# Reshaping a minibinder against a DUF4368 domain

The starting design was a 75-residue, three-helix minibinder that lay against a helical surface of its target, a DUF4368 domain-containing protein from the Terrabacteria group.

Target sequence: MSFKNKKKVRKPESEWFRVENTHEAIIDKDVFFRVQELIKSRRRQRKNKETQIFAGLVKCADCGWSMRFGTNTANKTPYSYYACSFYGQFGKGYCSMHYIRYDVLYQAVLERLQFWARAVQQDEEMVLKKIQKAGNAQRLQTKKKAETALKKAESRQKEVDRLFLKMYEDRASGKITERNFVMLSSKYQQEQIELEKQTASLSEEIRKMEQEMIGAEKWVELIKENAVPKELTATLLNTMIEKILIHAPEIDDNGERTQEIEIYYRFIGKID

Starting binder: QKKMDKFGKVFMKGVKETRKSVGDPEALVKFWDENAEEYQEVADDASLPEKDRKDAKLLAEDARKQREAAEARLQ

The predicted pose of the binder on its target:
């Protein structure tokens, strides 16, 4: 199994951005020197403390586990990368052993944050409404469906409670047989268990949607505070990003290798 | 009649306690164990009406079956 030198980075399903390149065409001298300075800076941080600007944020889309940082120094052009090598023990069924170069990841994330920062500077209210409206419209529809299902389940819970009391009274008056009483008691207890699981799951789903709907204002405020960034820092990334999922490379319709990344922003998740 | 006898108290307690146990599979197994024990105590209490003892014996057997099903789902 070998990794190809050619990569194309695309944003997730709703946030894909397109990059036309070969490996060498993306990395000119200025980008290459920035990458080398980032590698050196990280090594100094390792001497003093364990810190990488993406530490804890980069995860494999196949298995969900954190990707390992590595350095390839065997070639004339050394580079750093994140790779999913943890699951070599479990085989390829859980992970495709893919990686992403540090410089590619860095540029993709920087450009996306710069995009949003510029958009907020141009029209903060439009960006806030877009985040809230696009996500809130879909979430509002899903939330209404969940709320309706929750009310229905809660109404059924009350009905089941009444049926238990009625069964007890019917038993006392001899209106049902012993076997029917036991059978119905067991059936209604199972329904009670299922309803409690259902209501708990629906309530948690609704709570999460409400929390996400509120988070857009906070995220926009935070991106305003950071201006249009010229570089990434660990502080900026941890302020703005929850996680980044790295997908295995694919071959597109033109025969070009592409690699999808998904950026989950803090408070709001994916945008678009 | 409004008076709730020993059988009725176990029956209604089981209804109430089922809800408390749903969120934790091990708690559900423990609930069915306790439910079976409480019904068995009714079934074994010779001072109680035969109908209650007979129903409690059946419900204890059912609770044991429910316990086995819940325990299997843990595995």
């Amino acid at each position: 199994m070998s990794f190809k030198n050619k990569k194309k980075v695309r944003k997730p399903e709703s946030e894909w951005f397109r990059v036309e390149n070969t490996h060498e065409a993306i990395i000119d001298k200025d980008v290459f020197f920035r990458v080398q300075e980032l590698i050196k800076s990280r090594r100094r941080q390792r001497k003093n403390k364990e810190t990488q600007i993406f530490a804890g944020l980069v995860k494999c889309a196949d298995c969900g586990w954190s990707m390992r940082f590595g350095t390839n120094t065997a070639n004339k052009t050394p580079y750093s990368y994140y790779a999913c090598s943890f699951y070599g023990q479990f085989g390829k069924g859980y992970c495709s052993m893919h990686y992403i170069r540090y410089d590619v990841l860095y540029q993709a994330v920087l450009e996306r944050l710069q995009f949003w920062a510029r958009a907020v500077q141009q029209d903060e209210e439009m960006v806030l409404k877009k985040i809230q409206k696009a996500g809130n419209a879909q979430r509002l529809q899903t939330k209404k469906k969940a709320e309706t299902a929750l009310k229905k389940a809660e109404s059924r819970q009350k009905e089941v409670d009444r049926l238990f009391l009625k069964m007890y009274e019917d038993r006392a008056s001899g209106k049902i047989t012993e076997r029917n009483f036991v059978m119905l008691s067991s059936k209604y207890q199972q329904e009670q268990i299922e309803l409690e699981k259902q209501t708990a799951s629906l309530s948690e789903e609704i709570r999460k949607m409400e929390q996400e709907m509120i988070g857009a204002e906070k995220w926009v405020e935070l991106i305003k505070e950071n201006a249009v960034p010229k570089e990434l820092t660990a502080t900026l990334l941890n302020t703005m990003i929850e996680k980044i999922l790295i997908h295995a490379p694919e071959i597109d319709d033109n025969g070009e290798r592409t690699q999808e990344i998904e950026i989950y922003y803090r408070f709001i998740g994916k945008i678009d | 009649q409004k008076k709730m006898d020993k059988f009725g108290k176990v029956f209604m307690k089981g209804v109430k306690e089922t809800r408390k146990s749903v969120g934790d599979p091990e708690a559900l197994v423990k609930f069915w164990d306790e439910n079976a024990e409480e019904y068995q105590e009714v079934a074994d209490d010779a001072s109680l009406p035969e109908k209650d003892r007979k129903d409690a014996k059946l419900l204890a057997e059912d609770a044991r079956k429910q316990r086995e099903a819940a325990e299997a789902r843990l595995q």

The binder's first helix set F7 and F11 against an aromatic patch formed by the target's F164, Y168 and F181. Farther along, T18 and V22 met target I193, and R19 paired with target D161. The third helix placed charged residues beside target R171 and E178, and L58 and L59 on target V182.

All structures here were computed, not measured, as was every verdict on whether a change helped or hurt binding. Each mutant was built from and compared with the incumbent, the best design up to that point.

## The surface around target V182 and R171

L59D was predicted to impair binding. Leucine had rested on target V182, and with aspartate the binder could not be placed reliably. A charge probably sits poorly beside that nonpolar side chain.

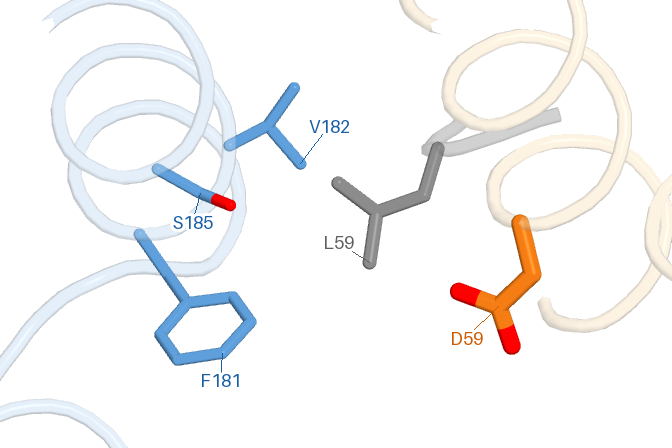
L59D laid onto the earlier pose, with the old side chain in gray, the new one in orange and target F181, V182 and S185 in blue. The close-ups each come from a single predicted structure, whose polar contacts are dashed; the description keeps to bonds found in a majority of the models.

With F7L+D55M, predicted affinity rose, and this mutant became the incumbent. L7 kept only target Y168, giving up R171 and F181. D55 had formed a salt bridge with target R171 but sat near the like charge of E178; methionine lay against both and also reached target F181 and V182. The backbone of binder G8 gained a hydrogen bond to target Y168, while T18 and K51 lost theirs to the target. Trading repulsion for nonpolar contact may have helped, though neither change was tried alone.

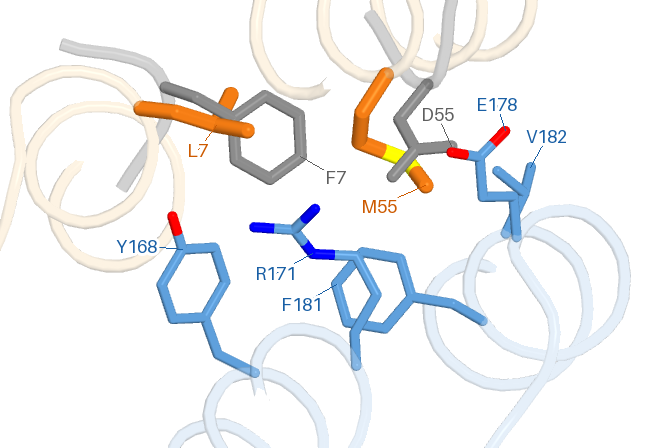
D55M and F7L with target Y168, R171, E178, F181 and V182.

V22L+K51M ranked far lower. V22 had nestled among target I193, E196 and K197, and K51 had been near the positive charge of target R171. The mutant had no dependable pose, leaving it unclear which change outweighed any relief of that repulsion.

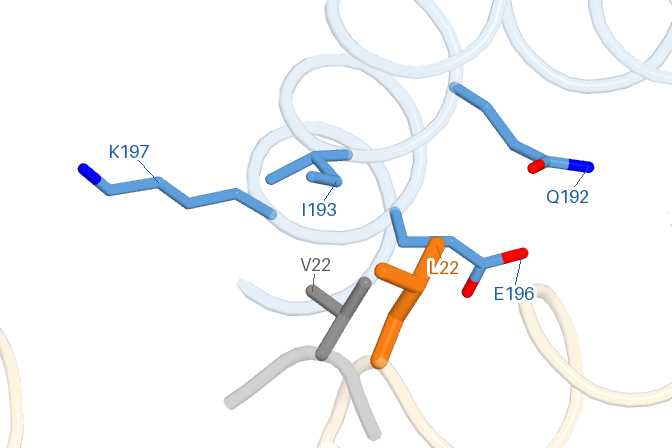
V22L beside target Q192, I193, E196 and K197.

Predicted affinity fell with L59Q. In the incumbent, leucine touched target F181 and V182, whereas glutamine reached only V182. Binder D62 gained a hydrogen bond to target S186, but D5 no longer leaned on target Y168. A polar amide seems a poor substitute for leucine here.

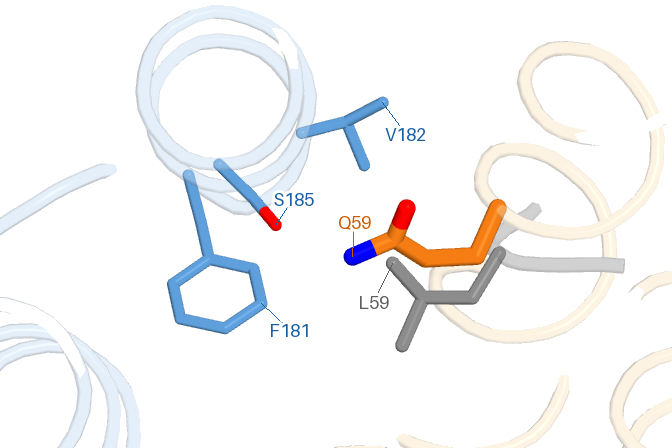
L59Q next to target F181, V182 and S185.

## Along the first helix and its surroundings

R19K was predicted to bind better and was carried forward. Arginine had made salt bridges with target D161 and E196. Lysine kept the D161 bridge and the contact with target Q192, and now simply rested against E196. Its slimmer tip may fit better, although the contacts alone do not explain the gain.

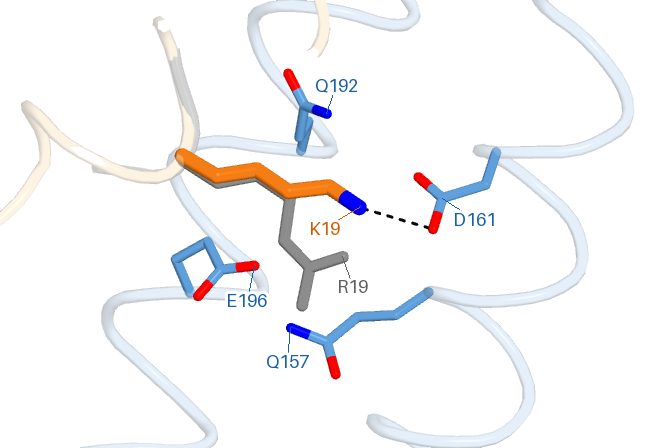
R19K among target Q157, D161, Q192 and E196.

For L7A+G8W+T18M, predicted affinity decreased sharply. L7 and the G8 backbone had both engaged target Y168, and T18 had touched target Q192 and I193. No convincing complex emerged. Tryptophan in glycine's small space is a plausible cause, but the three effects cannot be separated.

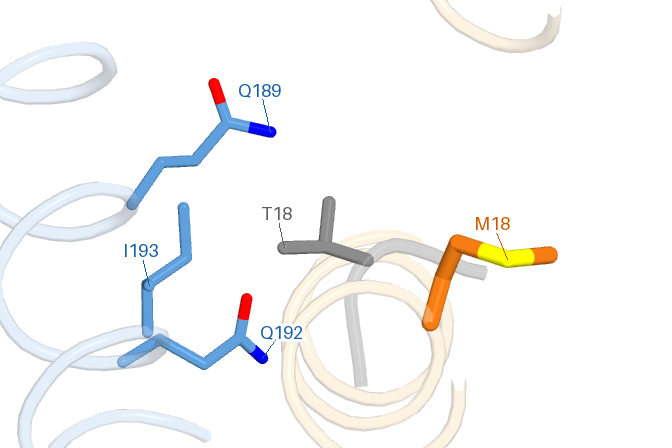
T18M laid onto the earlier pose, near target Q189, Q192 and I193.

G8I+Q66Y was predicted to bind much worse, and its placement was uncertain. Isoleucine may have crowded the backbone's approach to target Y168, while tyrosine replaced a glutamine that had hydrogen-bonded to target S186 and Q190.

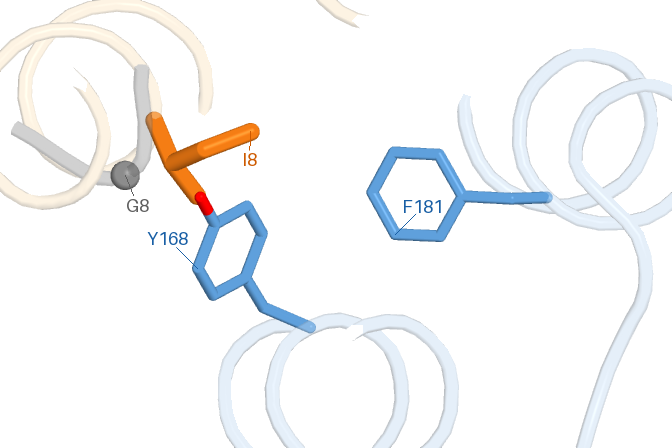
G8I laid onto the earlier pose, beside target Y168 and F181.

T18I+M55Y ranked far below the incumbent. T18 had lain against target Q192 and I193, and M55 against target R171, E178 and F181; the mutant found no clear seat. A rigid ring may not fit where flexible methionine did, though isoleucine could also have contributed.

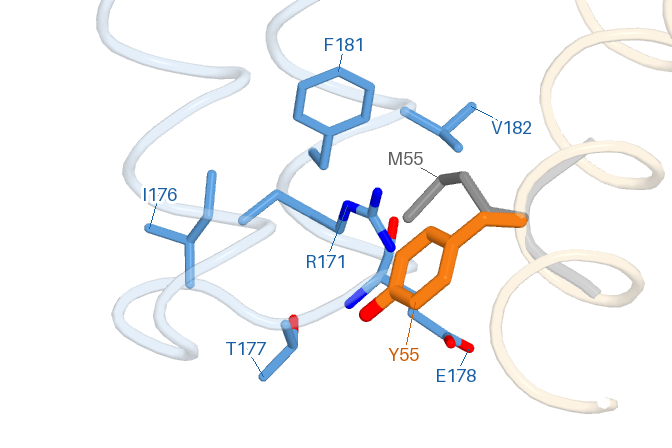
M55Y laid onto the earlier pose, with target residues including R171, E178 and F181.

M12Y+K19A+Q66M brought a large fall in predicted affinity, with no trustworthy pose. It altered M12's contact surface for target F164 and L165, removed the charge paired with target D161, and took away the amide bonded to target S186 and Q190. Any of these could have mattered.

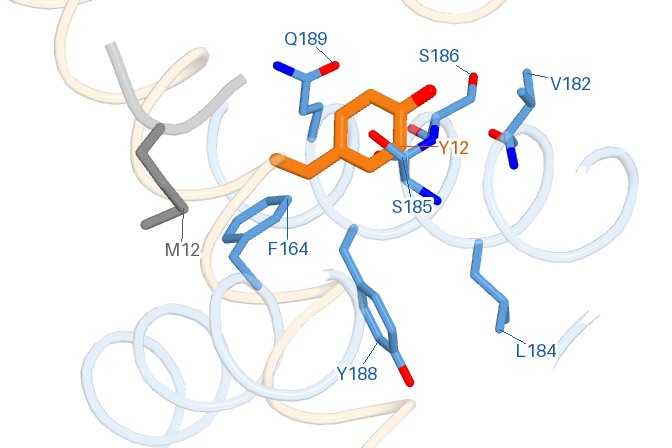
M12Y laid onto the earlier pose, with target residues including F164, S185 and Y188.

## From target S186 to I193

D62L was predicted to impair binding severely. Aspartate had touched target V182 and hydrogen-bonded to target S186. The mutant was modelled in a different pose, with leucine against the target's T22 and H23. Exchanging a polar anchor for a greasy side chain may have favored that other surface.

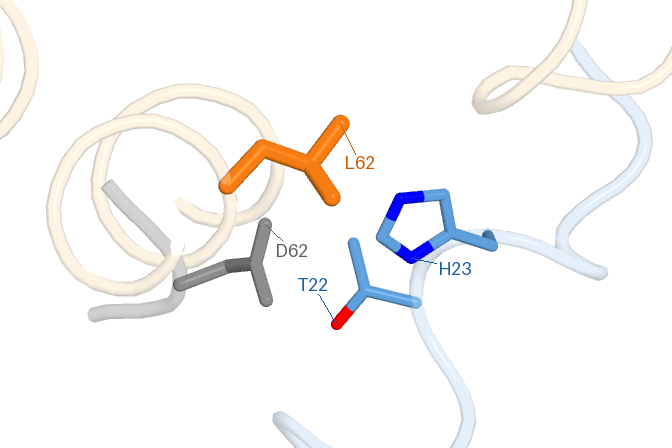
D62L near target T22 and H23, with the old binder laid onto the new pose.

T18V increased predicted affinity and joined the incumbent. Threonine had contacted target Q192 and I193, while valine touched only I193. The two are similar in size and shape, but valine has a methyl in place of the hydroxyl. That hydroxyl had already lost its hydrogen bond to target Q189, so a nonpolar group probably suited the spot better.

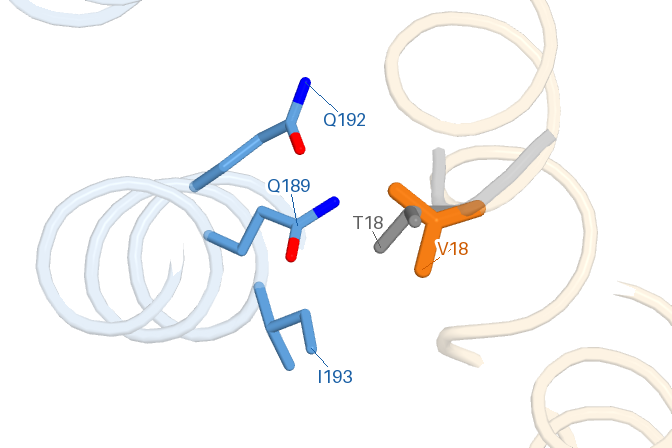
T18V alongside target Q189, Q192 and I193.

## The aromatic patch and neighboring V182

L59V ranked much lower. Leucine had spanned target F181 and V182, and the valine mutant could not be positioned with confidence. Taken with the aspartate and glutamine results, this suggests that leucine's reach and shape mattered as well as its nonpolar character. Valine is also less favorable in a helix.

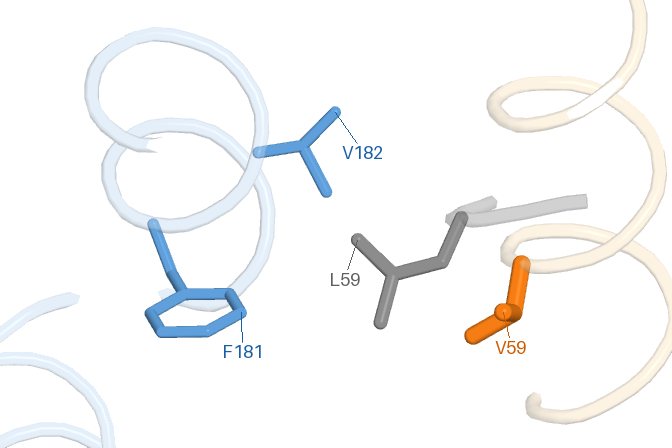
L59V laid onto the earlier pose, by target F181 and V182.

With F11Y, predicted affinity fell steeply and no reliable complex remained. Phenylalanine had been surrounded by target F164, Y168, F181 and S185. Tyrosine adds only a hydroxyl, but such an enclosed site may offer it neither room nor a well-placed partner.

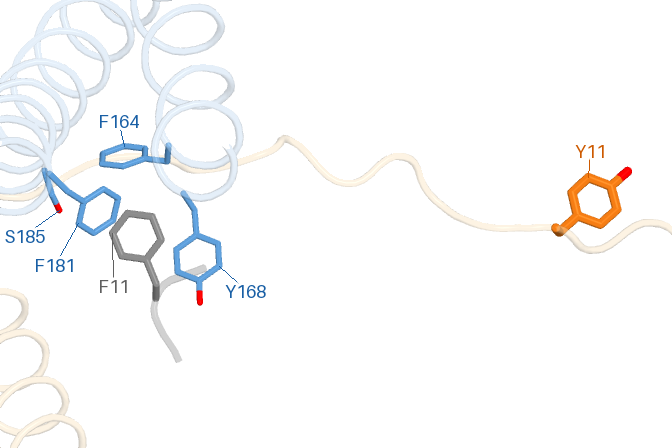
F11Y laid onto the earlier pose, amid target F164, Y168, F181 and S185.

G8M was predicted to bind far worse, and its pose was unresolved. Glycine's backbone had hydrogen-bonded to target Y168, an approach that a large side chain would probably obstruct. Here the change stood alone, and it agreed with the mutants that carried tryptophan or isoleucine at this position.

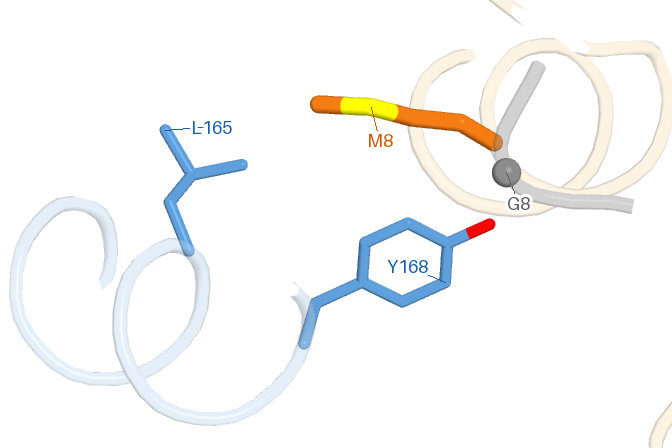
G8M near target L165 and Y168.

L58E greatly decreased predicted affinity. Leucine had covered target V182, and with glutamate the binder had no settled position. The change put a negative charge beside both that nonpolar residue and the acidic target E178, likely a double penalty.

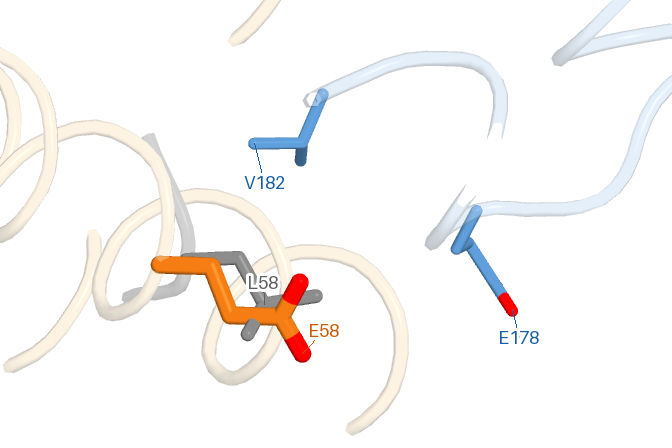
L58E with target E178 and V182.

F31G+W32Y+L58I was predicted to improve binding and became the incumbent. Position 31, on the second helix, had no lasting target contact before or after. W32 had rested on target Q189, whereas Y32 only grazed target I193, and I58 kept leucine's contact with target V182. Elsewhere, V18 reached target Q189, M55 regained target V182, and K51 made a backbone hydrogen bond with target R171. In exchange, L59 left V182 and V15 lost its backbone hydrogen bond to target Q192. The gain may reflect a small resettling of the interface, and no single change can claim it.

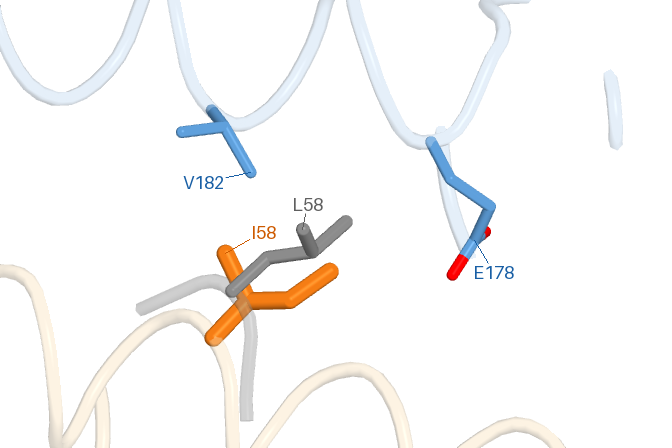
L58I with target E178 and V182.

## What this target wants from a binder

The best design carried F7L+T18V+R19K+F31G+W32Y+D55M+L58I. It ranked far higher than the start, and its interface was predicted with confidence.

Final binder: QKKMDKLGKVFMKGVKEVKKSVGDPEALVKGYDENAEEYQEVADDASLPEKDRKMAKILAEDARKQREAAEARLQ

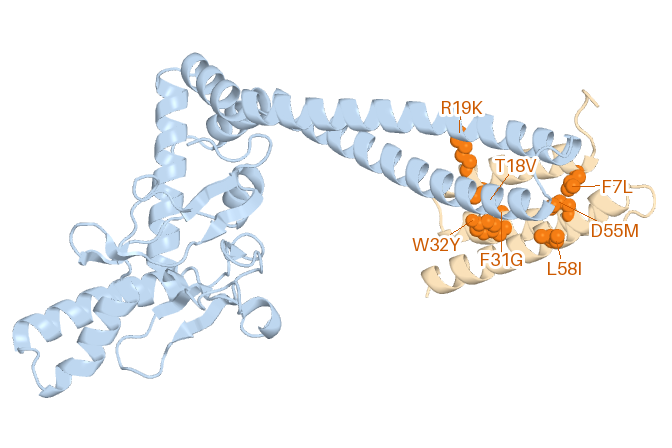
The whole final complex, with the target in pale blue, the binder in pale orange and the side chains that differ from the start as orange spheres.

The predictions favored a largely nonpolar first helix. Phenylalanine at 11 filled the target's aromatic patch, flanked by L7, M12 and V15, while glycine at 8 and aspartate at 5 supplied hydrogen bonds to target Y168. Valines at 18 and 22 suited target I193. On the third helix, the favored set was a flexible methionine at 55, a branched nonpolar residue at 58 over target V182, and leucine at 59, which outranked every replacement tried even though it ended outside the final interface. Complementary charges framed this core, with binder K19, K51 and D52 pairing with target D161, E178 and R171, respectively.

The predictions disfavored bulk at binder position 8, a hydroxyl on the ring at 11, an acid at 58, polar or shorter side chains at 59, and leucine in place of the aspartate at 62.